# Recognition of a MarR family regulator by a helical minibinder

The target was a MarR family transcriptional regulator from Burkholderiales, or possibly one domain of it.

Target sequence: MANFRPILTAHGLTEQQWRSVRALLDAGPLEPRQIVELCRISSPSLAGVLSRMDDLGLVKRERMAGDARRVRVSITPRSRALAARMAPQIEATYAAIESRIGAEFIGGFYRTLDELITLLGEAPPPAED

Starting binder, 63 residues: SAERRAEIARLIAERLLERYGSEPDVVEVVTDAVYVAYHDAGLPPNDADLVVDDYRELARRRR

Predicted starting complex, target first:
Amino acid sequence: MANFRPILTAHGLTEQQWRSVRALLDAGPLEPRQIVELCRISSPSLAGVLSRMDDLGLVKRERMAGDARRVRVSITPRSRALAARMAPQIEATYAAIESRIGAEFIGGFYRTLDELITLLGEAPPPAED
Amino acid sequence: SAERRAEIARLIAERLLERYGSEPDVVEVVTDAVYVAYHDAGLPPNDADLVVDDYRELARRRR
Repeated sequence: MANFRPILTAHGLTEQQWRSVRALLDAGPLEPRQIVELCRISSPSLAGVLSRMDDLGLVKRERMAGDARRVRVSITPRSRALAARMAPQIEATYAAIESRIGAEFIGGFYRTLDELITLLGEAPPPAED
Repeated sequence: SAERRAEIARLIAERLLERYGSEPDVVEVVTDAVYVAYHDAGLPPNDADLVVDDYRELARRRR
């Protein structure tokens, strides 16, 4: 995450806010408990993080049909636009990291990572739910 | 599920610690490699964050 922090600062985002936006972009609407697990945001902190993101227009919170006590969080068009503006800088950062590490090390690492994921007995996380 | 993705990330982090160790310089290279590998494989970047967070914590505790 440290490699990406300058991009976040330039766009006025905290690390927790960015992790939340990305999780919602990737998985669609999520319940607060799922955001805790996917973003490593402590449960005591989560309400404040979501409230501030709501104030900034980054997320929308809705009560679930059939159970008003359960809440779902989704991203807004503003968040989608923000992520799109950040994308070129994020891609450049990945390219810089890969160049610094070198293709040989990364190639070996891909094989290692693939073996570990296979040994854990689960397919890679789906790109779509 | 979110819970299962987080559990898988922890298991991957444990295996990375076992394979590469806990030396600070190694941890930095391995965490950078996780980010690039997840990106190039089209895996969710949040899963890379989970792996890195857990690997750094485990490496710190190994000391």

The site was mostly helical. The binder's first two helices lay against a nonpolar stretch of the target, from Ile97 to Leu120, bordered by the acidic Glu91 and Glu98. Its third helix faced target Arg19, Arg22 and Arg40.

Nothing was measured experimentally; all structures and binding effects were computational predictions. Each mutant was made from and compared with the reference, the best design up to that point. All changes were in the binder.

## 1. Ala37Ser and Leu50Val

Ala37 rested on target Phe109 and Tyr110, and Leu50 on target Leu38 and Arg40. With these changes, the complex was predicted to form far less readily, and the starting design remained the reference. No reliable pose emerged to explain why.

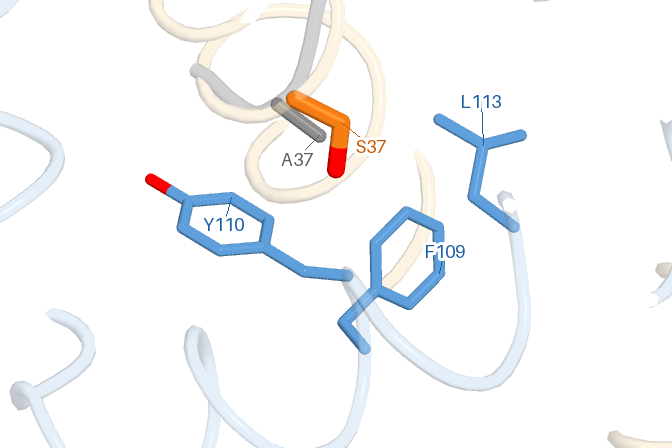
Ala37Ser, laid onto the earlier pose, with the old side chain gray, the new one orange, and target Phe109, Tyr110 and Leu113 blue. Dashes in these pictures mark polar contacts in a single prediction; a bond that most other predictions lack is treated as absent in the text.

## 2. Ala2Lys and Pro44Arg

Ala2 touched target Gln34 and Leu38, while Pro44, in a loop, grazed target Asp26. The mutant was predicted to engage the target far less strongly than the reference and was dropped. Lys2 paired with target Glu37, but binder Arg5 lost its salt bridge to target Asp26, suggesting a costly shift of the first helix.

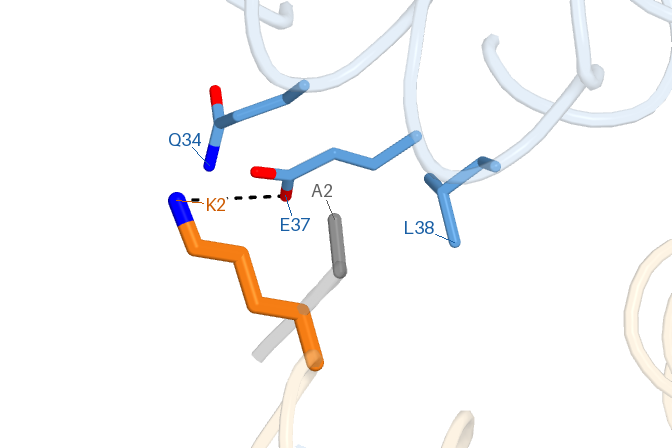
Ala2Lys beside target Gln34, Glu37 and Leu38.

## 3. Glu7Arg, Ala33Leu and Val36Ile

Glu7 had no steady partner. In the second helix, Ala33 met target Phe105 and Phe109, and Val36 met target Ile97, Glu98 and Ile106. The mutant bound far worse in the model and was discarded. Leu33 traded target Phe105 for Ile101, and Ile36 traded target Ile106 for Tyr94, as though the added bulk had displaced the helix.

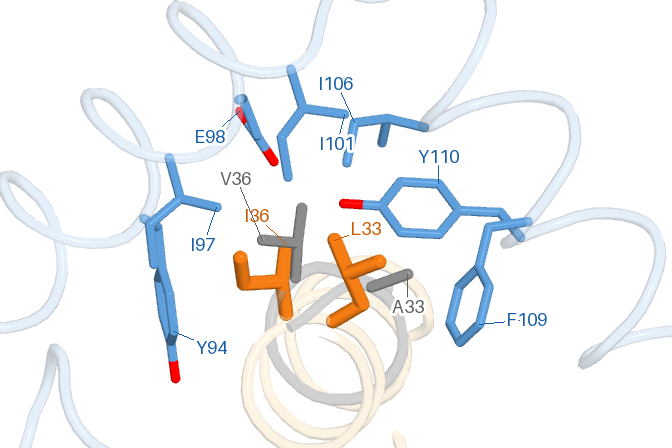
Val36Ile and Ala33Leu among target Tyr94, Ile97, Ile101 and Phe109.

## 4. Tyr38Ile, Pro45Trp and Asn46Tyr

Tyr38 touched target Leu113, Pro45 touched target Arg22, and Asn46 hydrogen-bonded to the backbone of target Arg19 and Ala23. The interface was predicted to bind worse, so the reference stood. Trp45 reached target Phe4, Trp18 and Tyr94, among others, but Ile38 lost contact and Tyr46 lacked the backbone bonds. The extra aromatic surface apparently did not compensate.

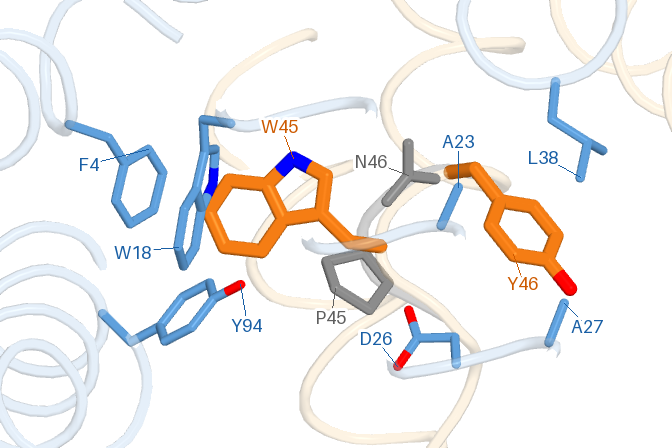
Asn46Tyr and Pro45Trp near target Trp18, Ala23, Asp26 and Tyr94.

## 5. Leu11Met, Leu43Phe and Asp49Glu

Leu11 lay against target Leu120, Leu43 brushed target Ile117, and Asp49 formed salt bridges with target Arg19 and Arg22. The predicted grip loosened sharply, and the changes were dropped. Although each was chemically conservative, no dependable pose remained to reveal the cause.

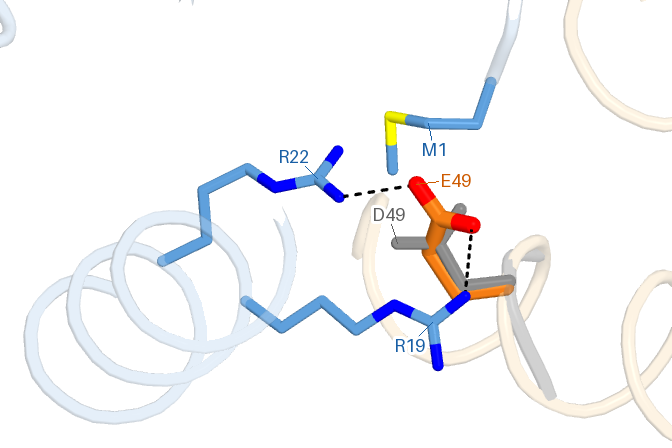
Asp49Glu with target Met1, Arg19 and Arg22.

## 6. Ile8Leu, Arg15Gly, Val34Ile and Asp40Arg

Ile8 touched target Leu120 and Glu122, Arg15 target Leu116, and Val34 target Phe109. Asp40 hydrogen-bonded to target Tyr110 and sat near target Glu98. The complex was predicted to form more readily, and this mutant became the reference.

Binder Arg40 formed a salt bridge with target Glu98 while leaning on Tyr110. Ile34 kept its partner, whereas Leu8 and Gly15 largely withdrew. Turning repulsion into attraction was a plausible source of the gain, though no change was tested alone.

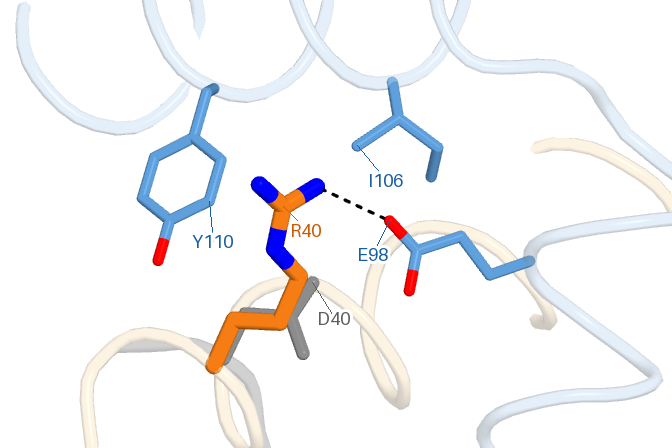
Asp40Arg beside target Glu98, Ile106 and Tyr110.

## 7. Arg5Lys, Tyr20Asp, Val36Ala and Asn46Ser

Arg5 touched target Leu38, and Tyr20 covered target Phe105, Phe109 and Thr112. Val36 nestled against target Ile97 and Ile106, and Asn46 bonded to the target backbone. Modelled engagement was far weaker than for the reference, which was retained. No trustworthy pose resulted; smaller side chains and a charge beside aromatic rings may have undermined the fit.

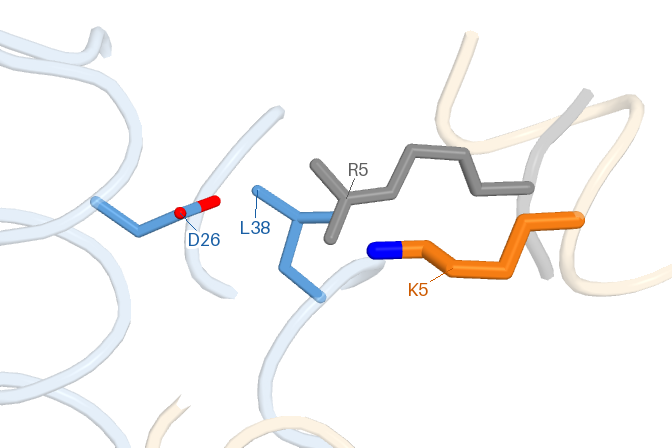
Arg5Lys, laid onto the earlier pose, near target Asp26 and Leu38.

## 8. Leu8Ile, Arg40Asp and Pro45Met

Leu8 had no steady contact, binder Arg40 paired with target Glu98, and Pro45 touched target Arg22. The mutant was predicted to bind far worse and was discarded. Ile8 only grazed target Leu120, Met45 reached target Tyr94, and Asp40 again faced a like charge. This supported the electrostatic reading of mutant 6 without proving it.

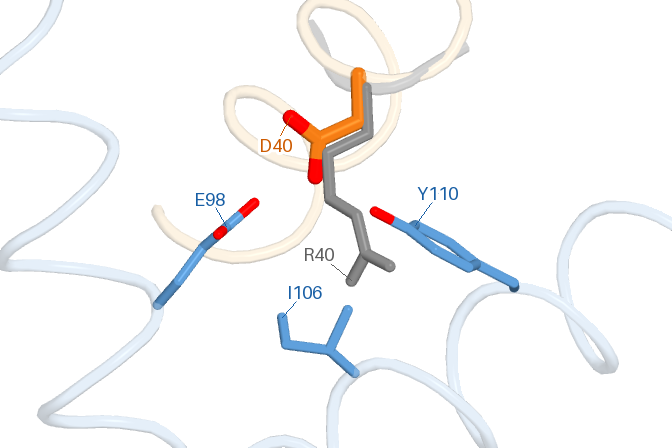
Arg40Asp beside target Glu98, Ile106 and Tyr110.

## 9. Ala2Ile, Ala6Val and Ala41Met

Ala2 met target Gln34, Glu37 and Leu38, Ala6 skimmed target Glu37 and Arg40, and Ala41 touched target Tyr110. The interface was computed to bind better, and all three changes entered the reference.

Ile2 kept the same partners, Val6 settled against target Glu37, and Met41 reached target Asp114. Binder Leu8 also came to rest on target Leu120. Together, the larger side chains probably filled spare room at the interface's edges.

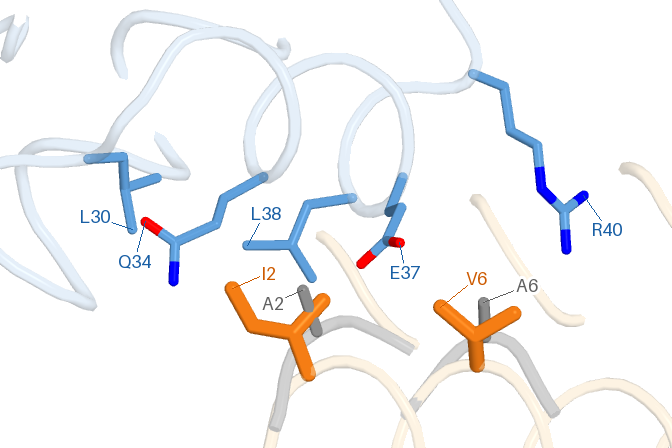
Ala2Ile and Ala6Val against target Gln34, Glu37 and Leu38.

## 10. Asp32Leu and Val36Ile

Asp32 hydrogen-bonded to target Asn3 and formed a salt bridge with target Arg100; Val36 touched target Ile97, Glu98 and Ile106. The predicted grip loosened, and the reference stood. Leu32 lay on target Ile97 and Ile101, and Ile36 kept its neighbors, but binder Tyr35 left target Met1 and Phe4. As in mutant 3, isoleucine at 36 may have been too bulky.

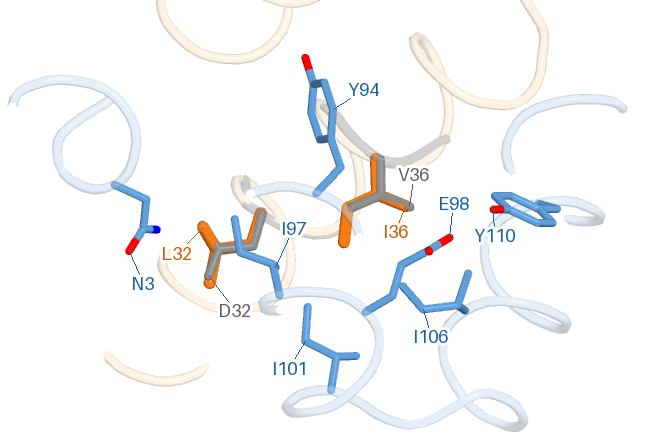
Val36Ile and Asp32Leu among target Asn3, Ile97, Ile101 and Ile106.

## 11. Asp32Leu, Ala33Leu and Asn46Ser

Asp32 held target Asn3 and Arg100, Ala33 touched target Phe109, and Asn46 bonded to the target backbone. The complex was expected to form less readily, and the mutant was set aside. Leu33 spread over target Ile101, Phe105 and Phe109, while Leu32 and Ser46 scarcely reached the target. Crowding at 33 or the lost backbone bonds could have been responsible.

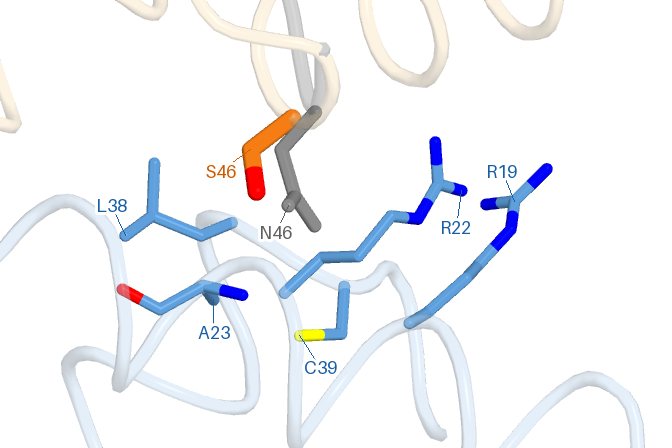
Asn46Ser near target Arg19, Arg22 and Ala23.

## 12. Asp32Leu and Ala37Ser

Asp32 had polar links to target Asn3 and Arg100, and Ala37 rested on target Phe109 and Tyr110. The mutant was predicted to engage the target more strongly than the reference, and replaced it.

Leu32 covered target Ile97 and Ile101, Ser37 stayed on target Phe109, and binder Met41 gained target Leu113 and Ile117. Broader nonpolar packing probably helped. Both changes had appeared in poorer mutants, so their value seemed to depend on what accompanied them.

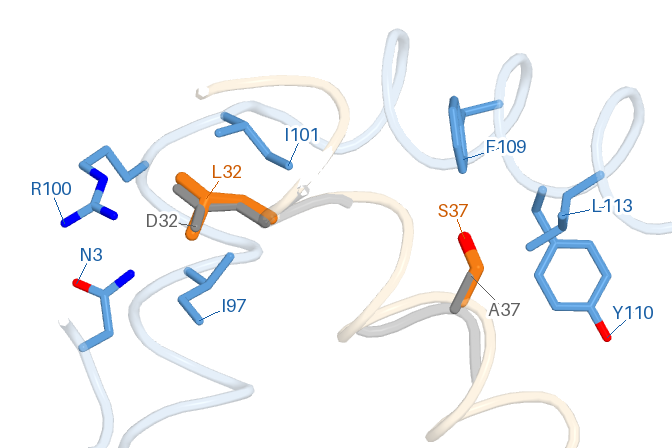
Asp32Leu and Ala37Ser with target Ile97, Ile101, Phe109 and Tyr110.

## 13. Tyr35Phe, His39Ala and Asp49Val

Tyr35 brushed target Met1 and Tyr94, His39 hydrogen-bonded to target Glu91, and Asp49 paired with target Arg19 and Arg22. Predicted binding was far worse, and the mutant was dropped. It could not be placed reliably, perhaps because polar groups that oriented the binder were gone.

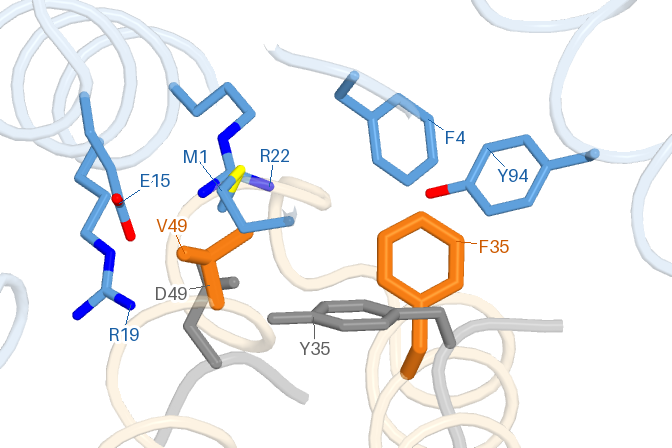
Asp49Val and Tyr35Phe, laid onto the earlier pose, near target Met1, Arg19, Arg22 and Tyr94.

## 14. Leu11Gln, Ile34Gln and Ser37Val

Leu11 touched target Leu120, while Ile34 and Ser37 shared target Phe109. The modelled interface bound far worse, leaving the reference unchanged. The pose was uncertain, but polar glutamines would likely suit this oily surface poorly, and valine may have crowded position 37.

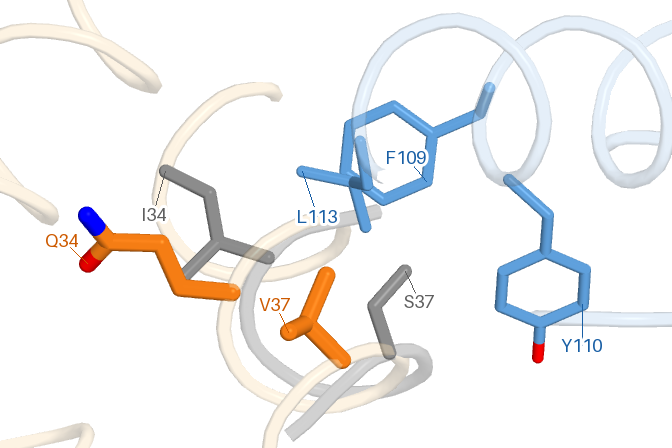
Ser37Val and Ile34Gln beside target Phe109, Tyr110 and Leu113.

## 15. Leu11Lys and Met41Gln

Leu11 met target Leu120, and Met41 spanned target Tyr110, Leu113, Asp114 and Ile117. The computed grip loosened, and neither change was kept. Lys11 still reached its partner, but Gln41 retained only target Tyr110, suggesting that nonpolar side chains suited this patch better.

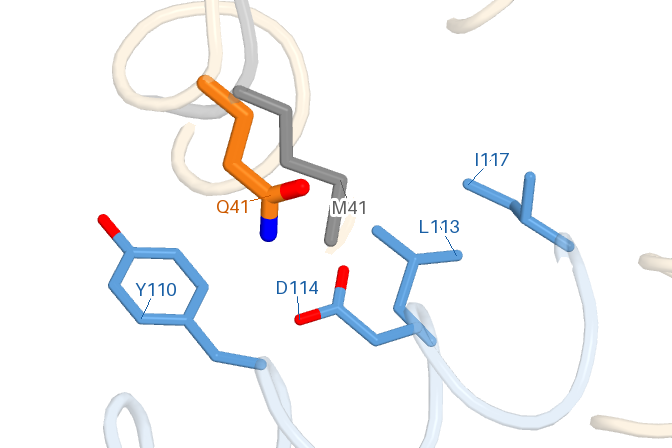
Met41Gln among target Tyr110, Leu113, Asp114 and Ile117.

## 16. Glu3Ile and Leu16Phe

Glu3 sat near the like-charged target Glu37, and Leu16 touched target Phe109 and Leu116. The complex was predicted to form less readily, so the reference stood. Ile3 removed the repulsion and Phe16 added target Leu113, yet binder Ile12 and Leu32 lost target Ile117 and Ile101, respectively. The ring may have wedged the surfaces apart.

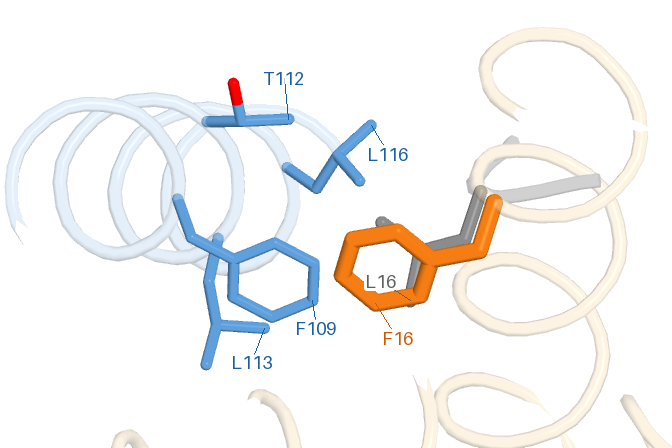
Leu16Phe against target Phe109, Leu113 and Leu116.

## 17. Ser37Ile, His39Val and Asn46Val

Ser37 touched target Phe109, His39 bonded to target Glu91, and Asn46 to the target backbone. Predicted engagement fell far below that of the reference, and the mutant was discarded. No credible pose emerged; the branched nonpolar side chains could not hydrogen-bond and may also have fitted poorly.

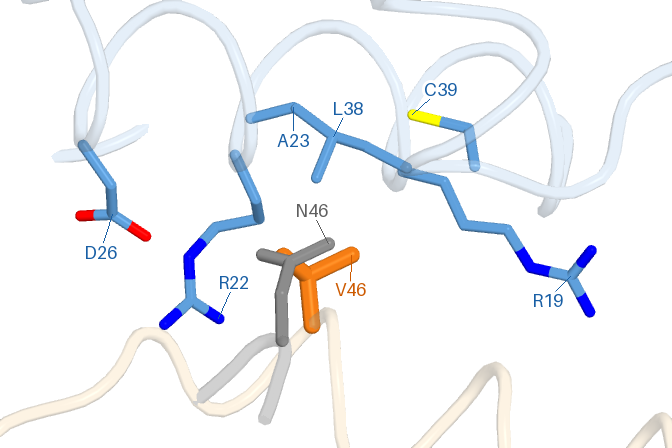
Asn46Val near target Arg19, Arg22 and Ala23.

## 18. His39Tyr and Asp53Glu

His39 met target Glu91 and Tyr94, and Asp53 paired with target Arg19 and Arg40. The mutant was predicted to bind worse and was not kept. Both new residues preserved those interactions, so the contacts explained little, although binder Met41 lost target Ile117.

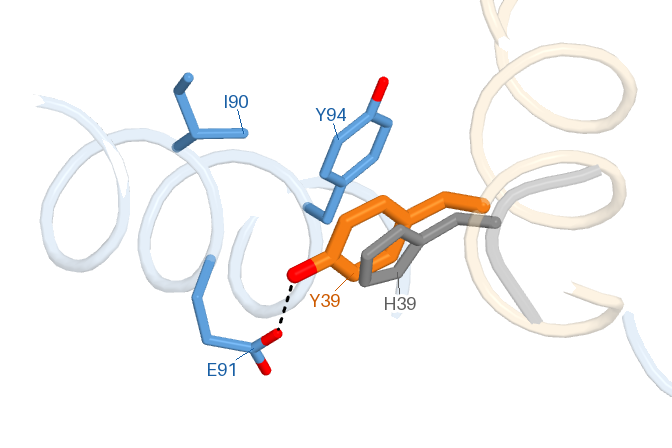
His39Tyr beside target Ile90, Glu91 and Tyr94.

## What the target wants from a binder

Mutant 12, which also carried the changes of mutants 6 and 9, was the best design. It had a confidently modelled interface and was predicted to bind far better than the start.

Final sequence: SIERRVELARLIAEGLLERYGSEPDVVEVVTLAIYVSYHRMGLPPNDADLVVDDYRELARRRR

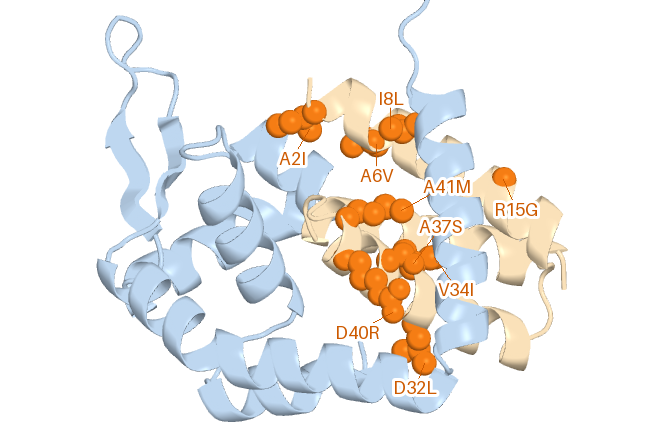
The final complex, with the target pale blue, the binder pale orange, and side chains that differ from the start as orange spheres.

The predictions favored a continuous nonpolar face: binder Leu32 and Val36 against target Ile97, Leu16 and Ile34 against target Phe109, Met41 against target Leu113 and Ile117, and Leu11 against target Leu120. Binder Ile2 and Val6 filled out the edge, while positions 33 and 37 stayed small.

They also favored matched polar groups: binder Arg40 opposite target Glu98, His39 at target Glu91, Asn46 on the target backbone, and Asp49, Asp53 and Asp54 facing the target's arginines.

The predictions disfavored mutants with extra bulk at binder positions 16, 33 or 36, branching at 37, an acid at 40, polar residues at 11, 34 or 41, or replacements at 39, 46 or 49. Because changes always came in groups, each of these preferences remained an inference.